# A nanobody against an Acinetobacter type IV pilin

The target is a type IV pilin, a building block of bacterial surface filaments, from an unclassified Acinetobacter. The sequence may cover just one domain.

Target sequence: MKKSQLRAAQNDLVALSLVFENYYQRNLSYPNVDYADTNALIASTAFPQWSPSKKEIFEFSSAKVNAGKGYELLATAKSSSNLNGCILKITNTNTRTATTSCEGKTSW

Starting nanobody (VHH): QVQLVESGGGLVQAGDSLRLSCAASGRTSDLKTVAWFRQAPGKEREFVAAISLFIGLIYYADSVRGRFTISKDNAKNTVNLRMNSLKSEDTAIYYCAADSIFHLFDDIRPENFRYWGQGTQVTVSS

Here is the predicted structure of the unmutated complex.
Amino acid sequence: MKKSQLRAAQNDLVALSLVFENYYQRNLSYPNVDYADTNALIASTAFPQWSPSKKEIFEFSSAKVNAGKGYELLATAKSSSNLNGCILKITNTNTRTATTSCEGKTSW
Amino acid sequence: QVQLVESGGGLVQAGDSLRLSCAASGRTSDLKTVAWFRQAPGKEREFVAAISLFIGLIYYADSVRGRFTISKDNAKNTVNLRMNSLKSEDTAIYYCAADSIFHLFDDIRPENFRYWGQGTQVTVSS
Repeated sequence: MKKSQLRAAQNDLVALSLVFENYYQRNLSYPNVDYADTNALIASTAFPQWSPSKKEIFEFSSAKVNAGKGYELLATAKSSSNLNGCILKITNTNTRTATTSCEGKTSW
Repeated sequence: QVQLVESGGGLVQAGDSLRLSCAASGRTSDLKTVAWFRQAPGKEREFVAAISLFIGLIYYADSVRGRFTISKDNAKNTVNLRMNSLKSEDTAIYYCAADSIFHLFDDIRPENFRYWGQGTQVTVSS
């Protein structure tokens, strides 16, 4: 159960990273705006049809880096979940890190 | 360009409280993490507490957990460190640092922060 939830969130982050790369190809910049939660990401017209599969377990967010020259994407386990404290991160340089609450793995 | 200015240091007795403030100015909208570090004489700069400005996560060093509280004042654009039950071991120069990267707690080290204040001295006498 935890393993499948982690893989789903990882897949959701990878899908979001591809949407961000597509945005870059069209705009020659990543979004120069932070999106603090899943609803902000889904509501944005910049990210057509991205939707996470496990929104009840993880909250998704994106942070701008270097005025739109990079990004950080996060999946943060909700405090009510059995993965509380788990944060998954992927960057525009394909660095994939995690907190130890993600079943002890610090990378993915 | 971001400028950080610490204030609130001083000489106090063991058991007293102090409140440090870190005022940020300049292009602060890109900041994601603010941290307090401290450096005692003859020692390396060490982590004290950090707050994510992006999603509100807070981390403390074990040596200060339960005694220190980090918080953000959005109206004043300051990050504050309330230090209760001070001990002589807390004597150090306290530095505010900030960065535009969201740091997971294993990445909260001095070399990962771009912006630094000049520091404020806290001295705790017994």

The site is mostly strand surface, covering target S61 to V65, E72, L74, T76, I87, K89, T97 and A98, with loop residues including D34 and A36 at its edge. Numbering is sequential along each chain, with no antibody scheme. Residues belong to the binder unless marked as the target's.

All structures and effects on binding here are computational predictions, not measurements. Each variant is built from and compared with the reference, the best design so far, which is initially the starting nanobody.

## CDR2 and CDR3 on the strands

The substitution I55K is made in CDR2, and the predicted outcome is a decline in binding. I55 only grazes target A36, S61, L74 and T76, and the variant cannot be placed reliably. Lysine may bring a charge that this uncharged patch cannot offset.

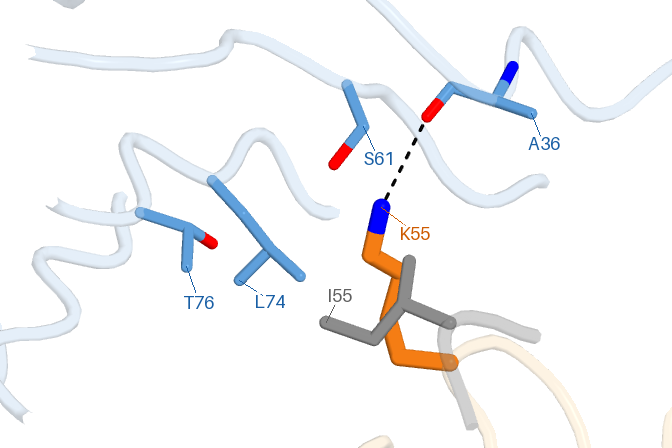
I55K near target A36, S61, L74 and T76, with the old side chain gray, the new one orange and target residues blue. These views use one predicted model apiece and draw its polar contacts as dashes; the discussion ignores those that don't recur across predictions.

For S100F/F102L/L104Q in CDR3, the computed verdict is strongly destabilizing for binding. In the reference, S100 has no lasting contact, F102 touches target L74 and makes backbone hydrogen bonds to target E72 and K89, and L104 rests on target I87, T97 and A98. The variant's pose is uncertain. Polar glutamine may suit the L104 patch poorly, but that substitution is not isolated.

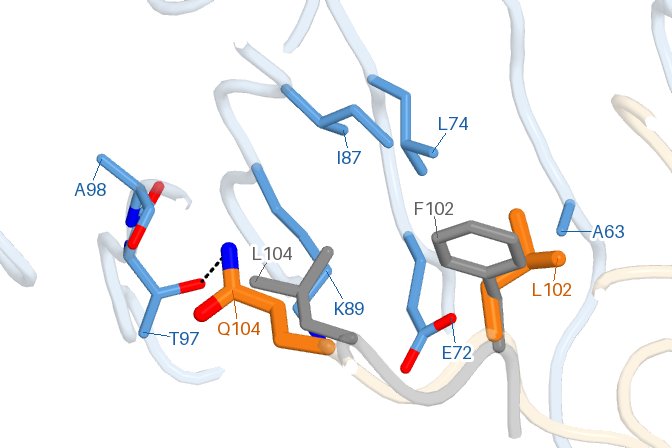
L104Q and F102L with target E72, L74, I87, K89, T97 and A98.

## CDR1 and the charged edge

S29H/D30E/S100D is predicted to leave the binder much less able to bind. Neither serine holds the target steadily, while D30 forms a salt bridge with target K64. Glutamate keeps the charge with a longer reach, yet no dependable pose emerges, and the contacts do not reveal why.

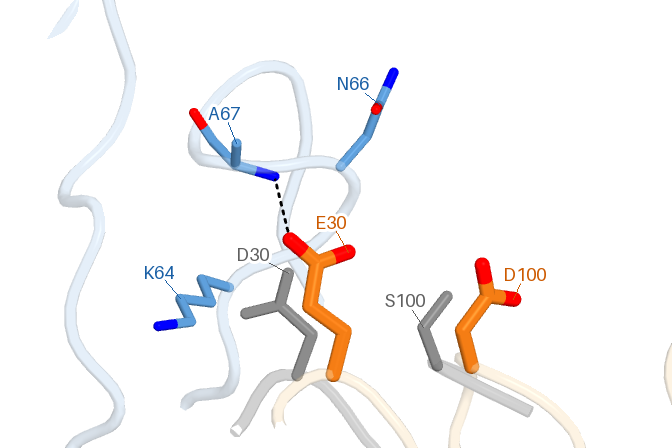
D30E and S100D with target K64, N66 and A67.

S29D/K32R/F54R/R109K is modelled as a far weaker binder than the reference. K32 pairs with target D34, touches target A63 and hydrogen-bonds to the backbone of target K64. F54, in CDR2, spreads over target D34 to A36, S61 to A63 and L74, while S29 and R109 have no stable partners. The variant has no clear placement, perhaps because arginine puts a charge where the nonpolar ring sat.

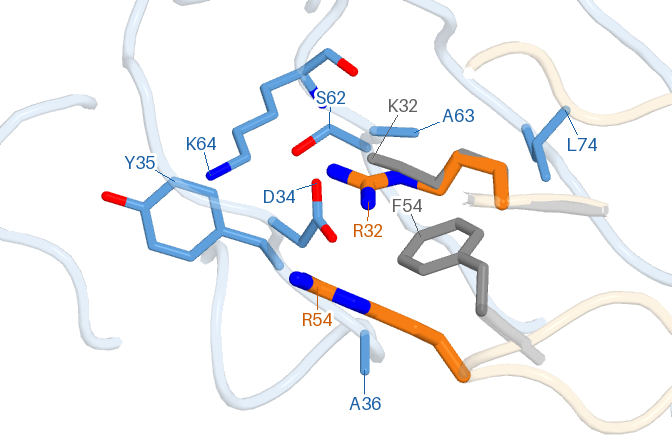
F54R and K32R, laid onto the earlier design's pose, with target D34, A36, A63, K64 and L74.

## The surface around target A63, V65 and L74

F54G/I55L/I101E/R109K is a large predicted loss for binding. Glycine removes the F54 side chain. Glutamate replaces I101, which lies against target V65 and E72, and so could repel that acidic neighbour. Either might explain why the binder finds no settled position.

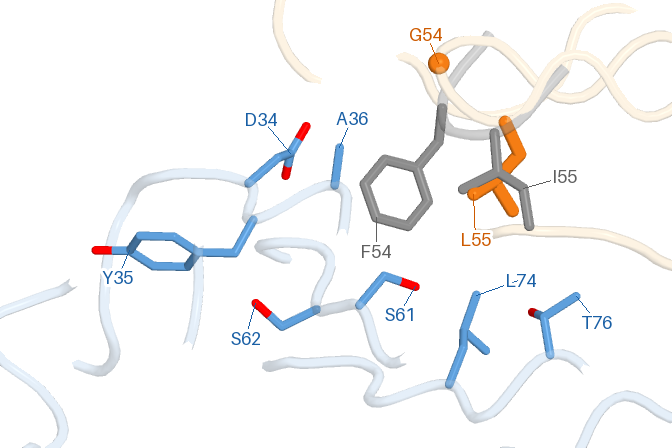
F54G and I55L, laid onto the earlier design's pose, with target D34, A36, S61, L74 and T76.

When I101F is applied alone, binding is expected to weaken. The I101 contacts with target V65 and E72 give way to an uncertain pose. A large, wholly nonpolar ring may fit poorly beside the glutamate.

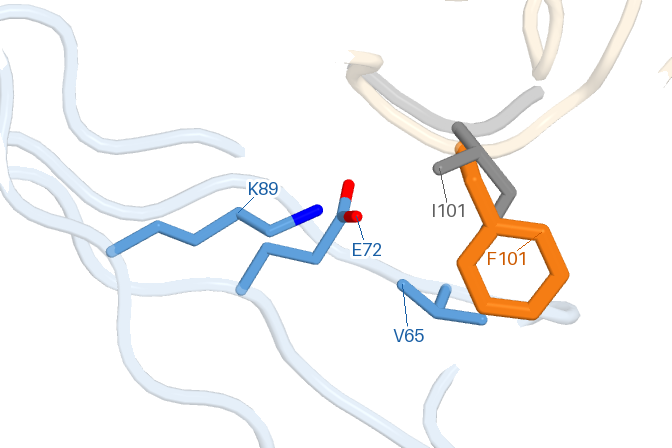
I101F with target V65, E72 and K89.

With D30F/I55L/I101V, the computed outcome is a steep decline. The other substitutions are conservative, but phenylalanine cannot keep the salt bridge from D30 to target K64. That is a plausible cause, though the variant gives no trustworthy pose to check.

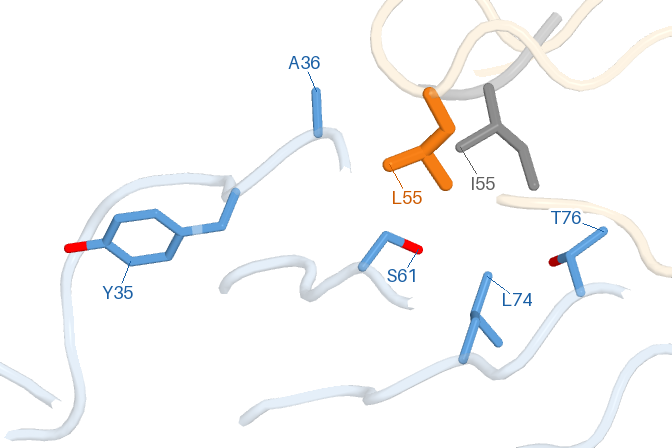
I55L with target Y35, A36, S61, L74 and T76.

The verdict on D30W/F54L/F102Y is a severe predicted destabilization of binding. Again the acid facing target K64 is gone, while the side chain at 54 shrinks and a hydroxyl is added at 102, near target L74. The placement is unreliable, and the effects cannot be separated.

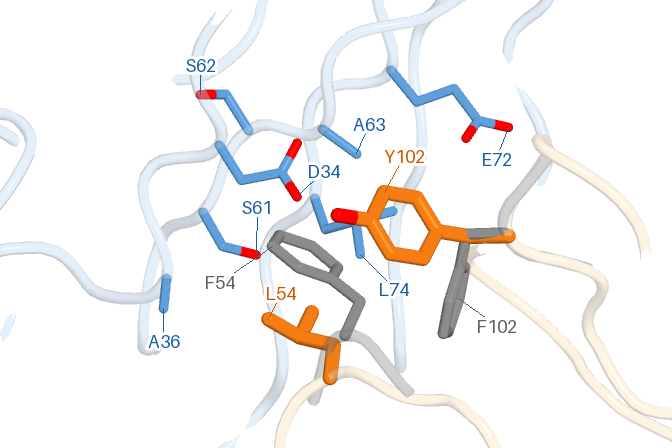
F54L and F102Y, laid onto the earlier design's pose, with target D34, A36, A63, E72 and L74.

I55G is expected to leave the binder far less able to bind, and it yields no credible pose. The light contacts of I55 hardly explain so large an effect. Its side chain may help shape CDR2, which glycine would make more flexible.

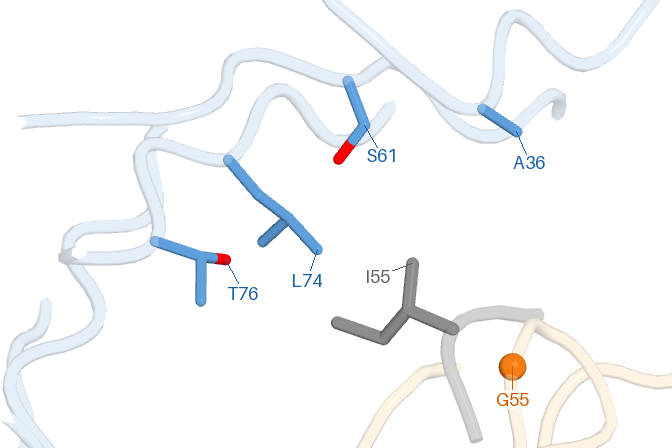
I55G, laid onto the earlier design's pose, with target A36, S61, L74 and T76.

S29K/F54A/Y59F/S100N is predicted to be a much weaker binder than the reference, with no well-defined pose. The serines contribute no steady contact and Y59 only brushes target I87. Suspicion therefore falls on alanine, which could cover little of the surface under F54.

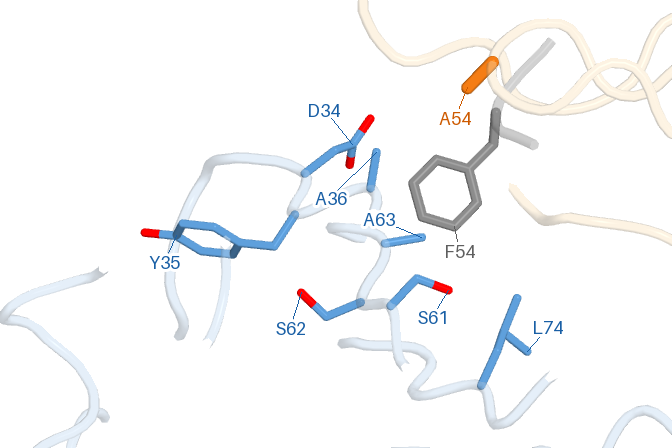
F54A, laid onto the earlier design's pose, with target D34 to A36, S61 to A63 and L74.

## Position 54 and the CDR3 contacts near target E72

F54P/I101Y/F102V/D106L is a computed loss for binding. It alters the residues against target A63, V65, E72 and L74 together, along with D106, which skims target T106. Proline could distort CDR2 and tyrosine could crowd position 101, but the pose is too doubtful to tell.

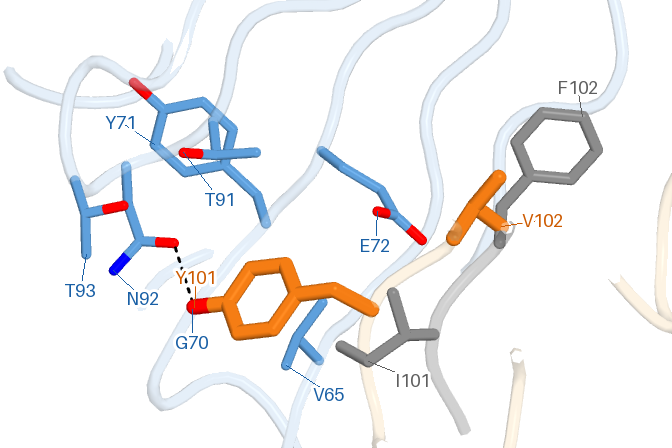
I101Y and F102V with target V65, G70, Y71, E72 and T91 to T93.

When F54Y is applied, binding should weaken sharply, and the model no longer settles on a pose. Only a hydroxyl is added. The surface around target A36 and A63 may lack the room, or a hydrogen-bond partner, for it.

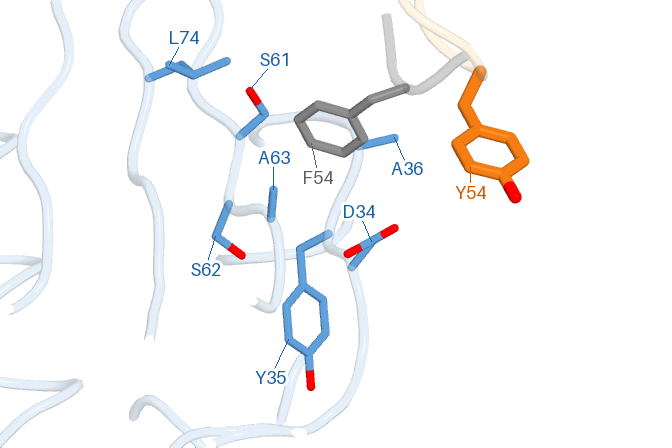
F54Y, laid onto the earlier design's pose, with target D34 to A36, S61 to A63 and L74.

The change K32R/I55L/S100E/I101L brings a large predicted decline. Arginine keeps the charge of K32 but may not reproduce its fit against target D34, A63 and K64. Leucine also reshapes the contact with target V65. Without a reliable pose, the cause stays open.

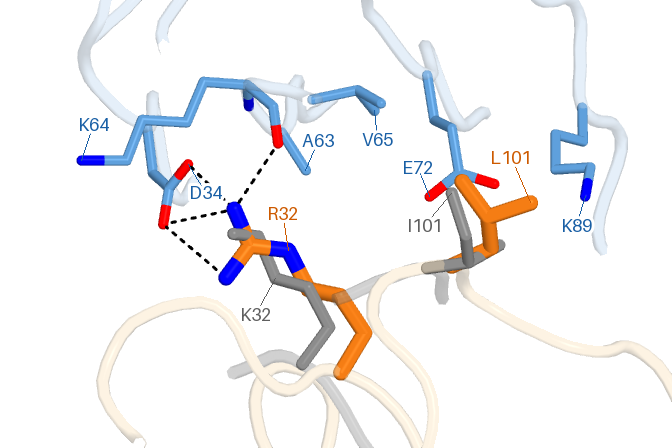
K32R and I101L with target D34, A63, K64, V65, E72 and K89.

For F102V alone, the computed verdict is strongly stabilizing for binding, and this variant becomes the reference. Valine keeps the backbone hydrogen bonds to target E72 and K89 and the contact with target L74, although K32 loses its hydrogen bond to target K64. No new contact explains the gain. A compact, β-branched residue may favor the extended backbone those bonds need. The earlier decline involving F102V therefore probably came from the accompanying substitutions.

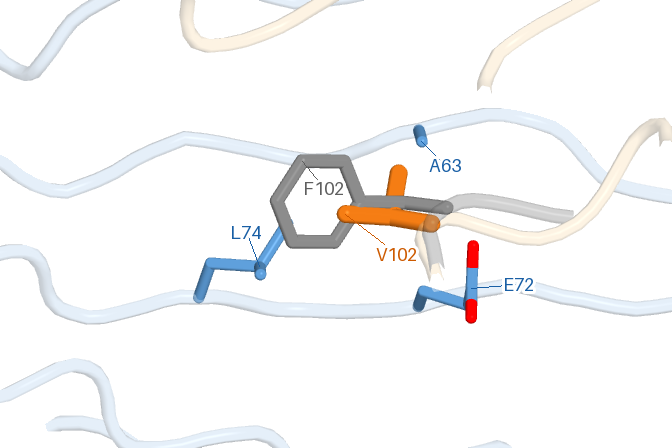
F102V with target A63, E72 and L74.

## CDR2 and the span of CDR3

F54T/I55V/L57F is predicted to leave the binder much less able to bind than the F102V reference. Threonine offers less nonpolar surface to target A36 and A63, valine shortens a lightly contacting side chain, and phenylalanine adds bulk where L57 meets target I87. The pose becomes uncertain, with no single cause evident.

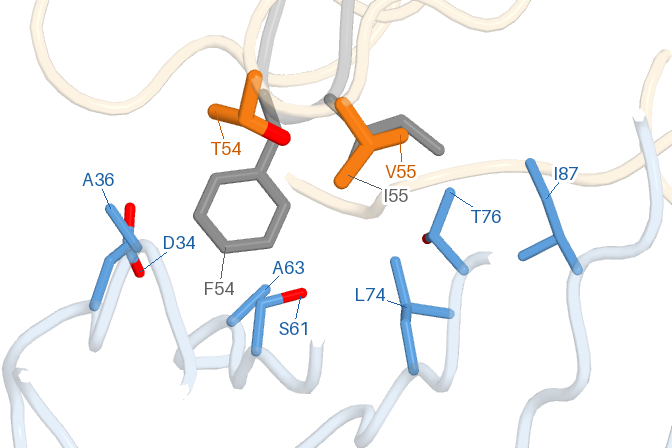
F54T and I55V with target D34, A36, S61, A63, L74, T76 and I87.

F54L/S100E/I101H/F105P is modelled as a stronger binder than the reference and replaces it. L54 retains target D34, A36 and A63 but gives up target S61, S62 and L74. H101 keeps the contacts with target V65 and E72 and adds a hydrogen bond to the latter. P105 reaches target T99, where F105 had no steady partner, and position 100 trades a faint contact with target E72 for one with target K64. The new CDR3 contacts may drive the gain, but none is isolated. F54L and S100E both appeared in poorer variants, so their surroundings seem to matter.

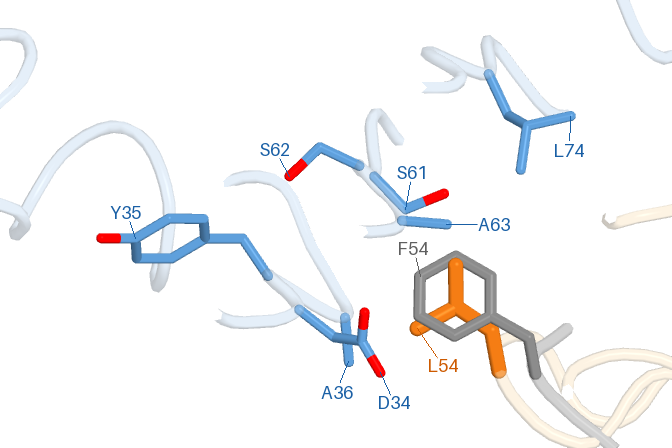
F54L with target D34 to A36, S61 to A63 and L74.

L54F/V102F/P105F is a large predicted loss for binding. F54 touches the same target residues as L54, F102 keeps its backbone bonds and adds target A63, and F105 loses target T99. The result agrees with the earlier preference for valine at 102, though the other reversions may contribute. An added contact need not mean a better fit.

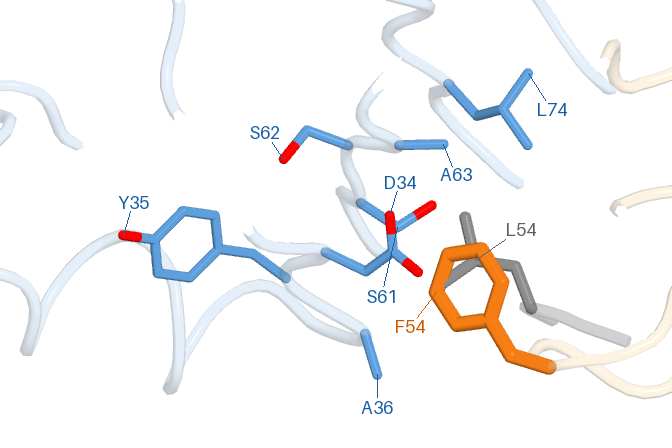
L54F with target D34 to A36, S61 to A63 and L74.

When I55L/I58T/D107E is applied, binding is expected to strengthen, and these substitutions are kept. Like I55, L55 grazes target S61, L74, T76 and I87, and neither residue at 58 makes a steady contact. E107 forms a salt bridge with target K89 that the shorter D107 did not. That extra reach is the likeliest explanation, although it is not tested alone.

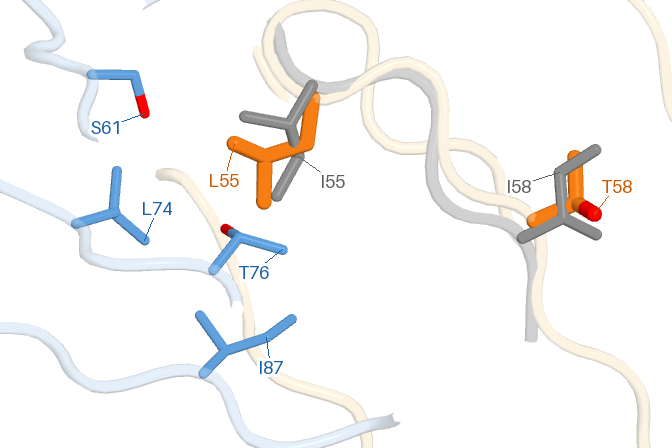
I55L and I58T with target S61, L74, T76 and I87.

## The whole interface

The best design carries F54L/I55L/I58T/S100E/I101H/F102V/F105P/D107E. It is predicted to bind far better than the start, with a confidently modelled interface that again includes the hydrogen bond from K32 to target K64.

Final sequence: QVQLVESGGGLVQAGDSLRLSCAASGRTSDLKTVAWFRQAPGKEREFVAAISLLLGLTYYADSVRGRFTISKDNAKNTVNLRMNSLKSEDTAIYYCAADEHVHLPDEIRPENFRYWGQGTQVTVSS

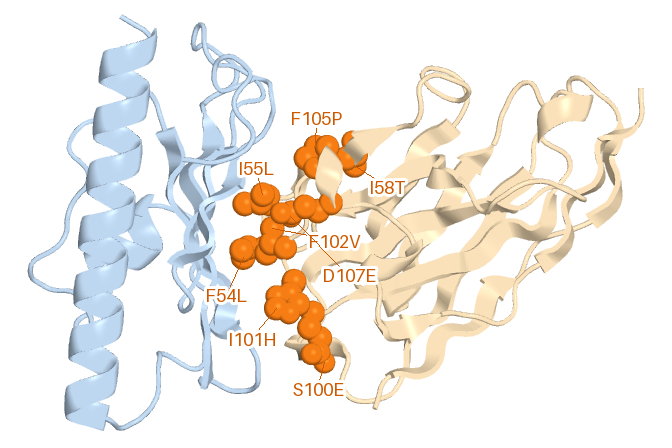
The final complex, with the target pale blue, the binder pale orange and side chains that differ from the start as orange spheres.

The predictions favor a compact, largely nonpolar centre flanked by paired charges. In the centre, the clearest preference is valine over phenylalanine at 102, beside target L74, with its backbone bonded to target E72 and K89. Around it, the favored design has leucine at 54 against target A36 and A63, histidine at 101 hydrogen-bonded to target E72, leucine at 104 over target I87 and T97 to T99, and proline at 105 against target T99. At the edges, D30 pairs with target K64, K32 with target D34, and E107 with target K89.

Single substitutions argue against tyrosine at 54, lysine or glycine at 55, and phenylalanine at 101. More tentatively, since the evidence comes from combined changes, the predictions disfavor tiny or charged residues at 54, a polar residue at 104, and replacing D30 or K32.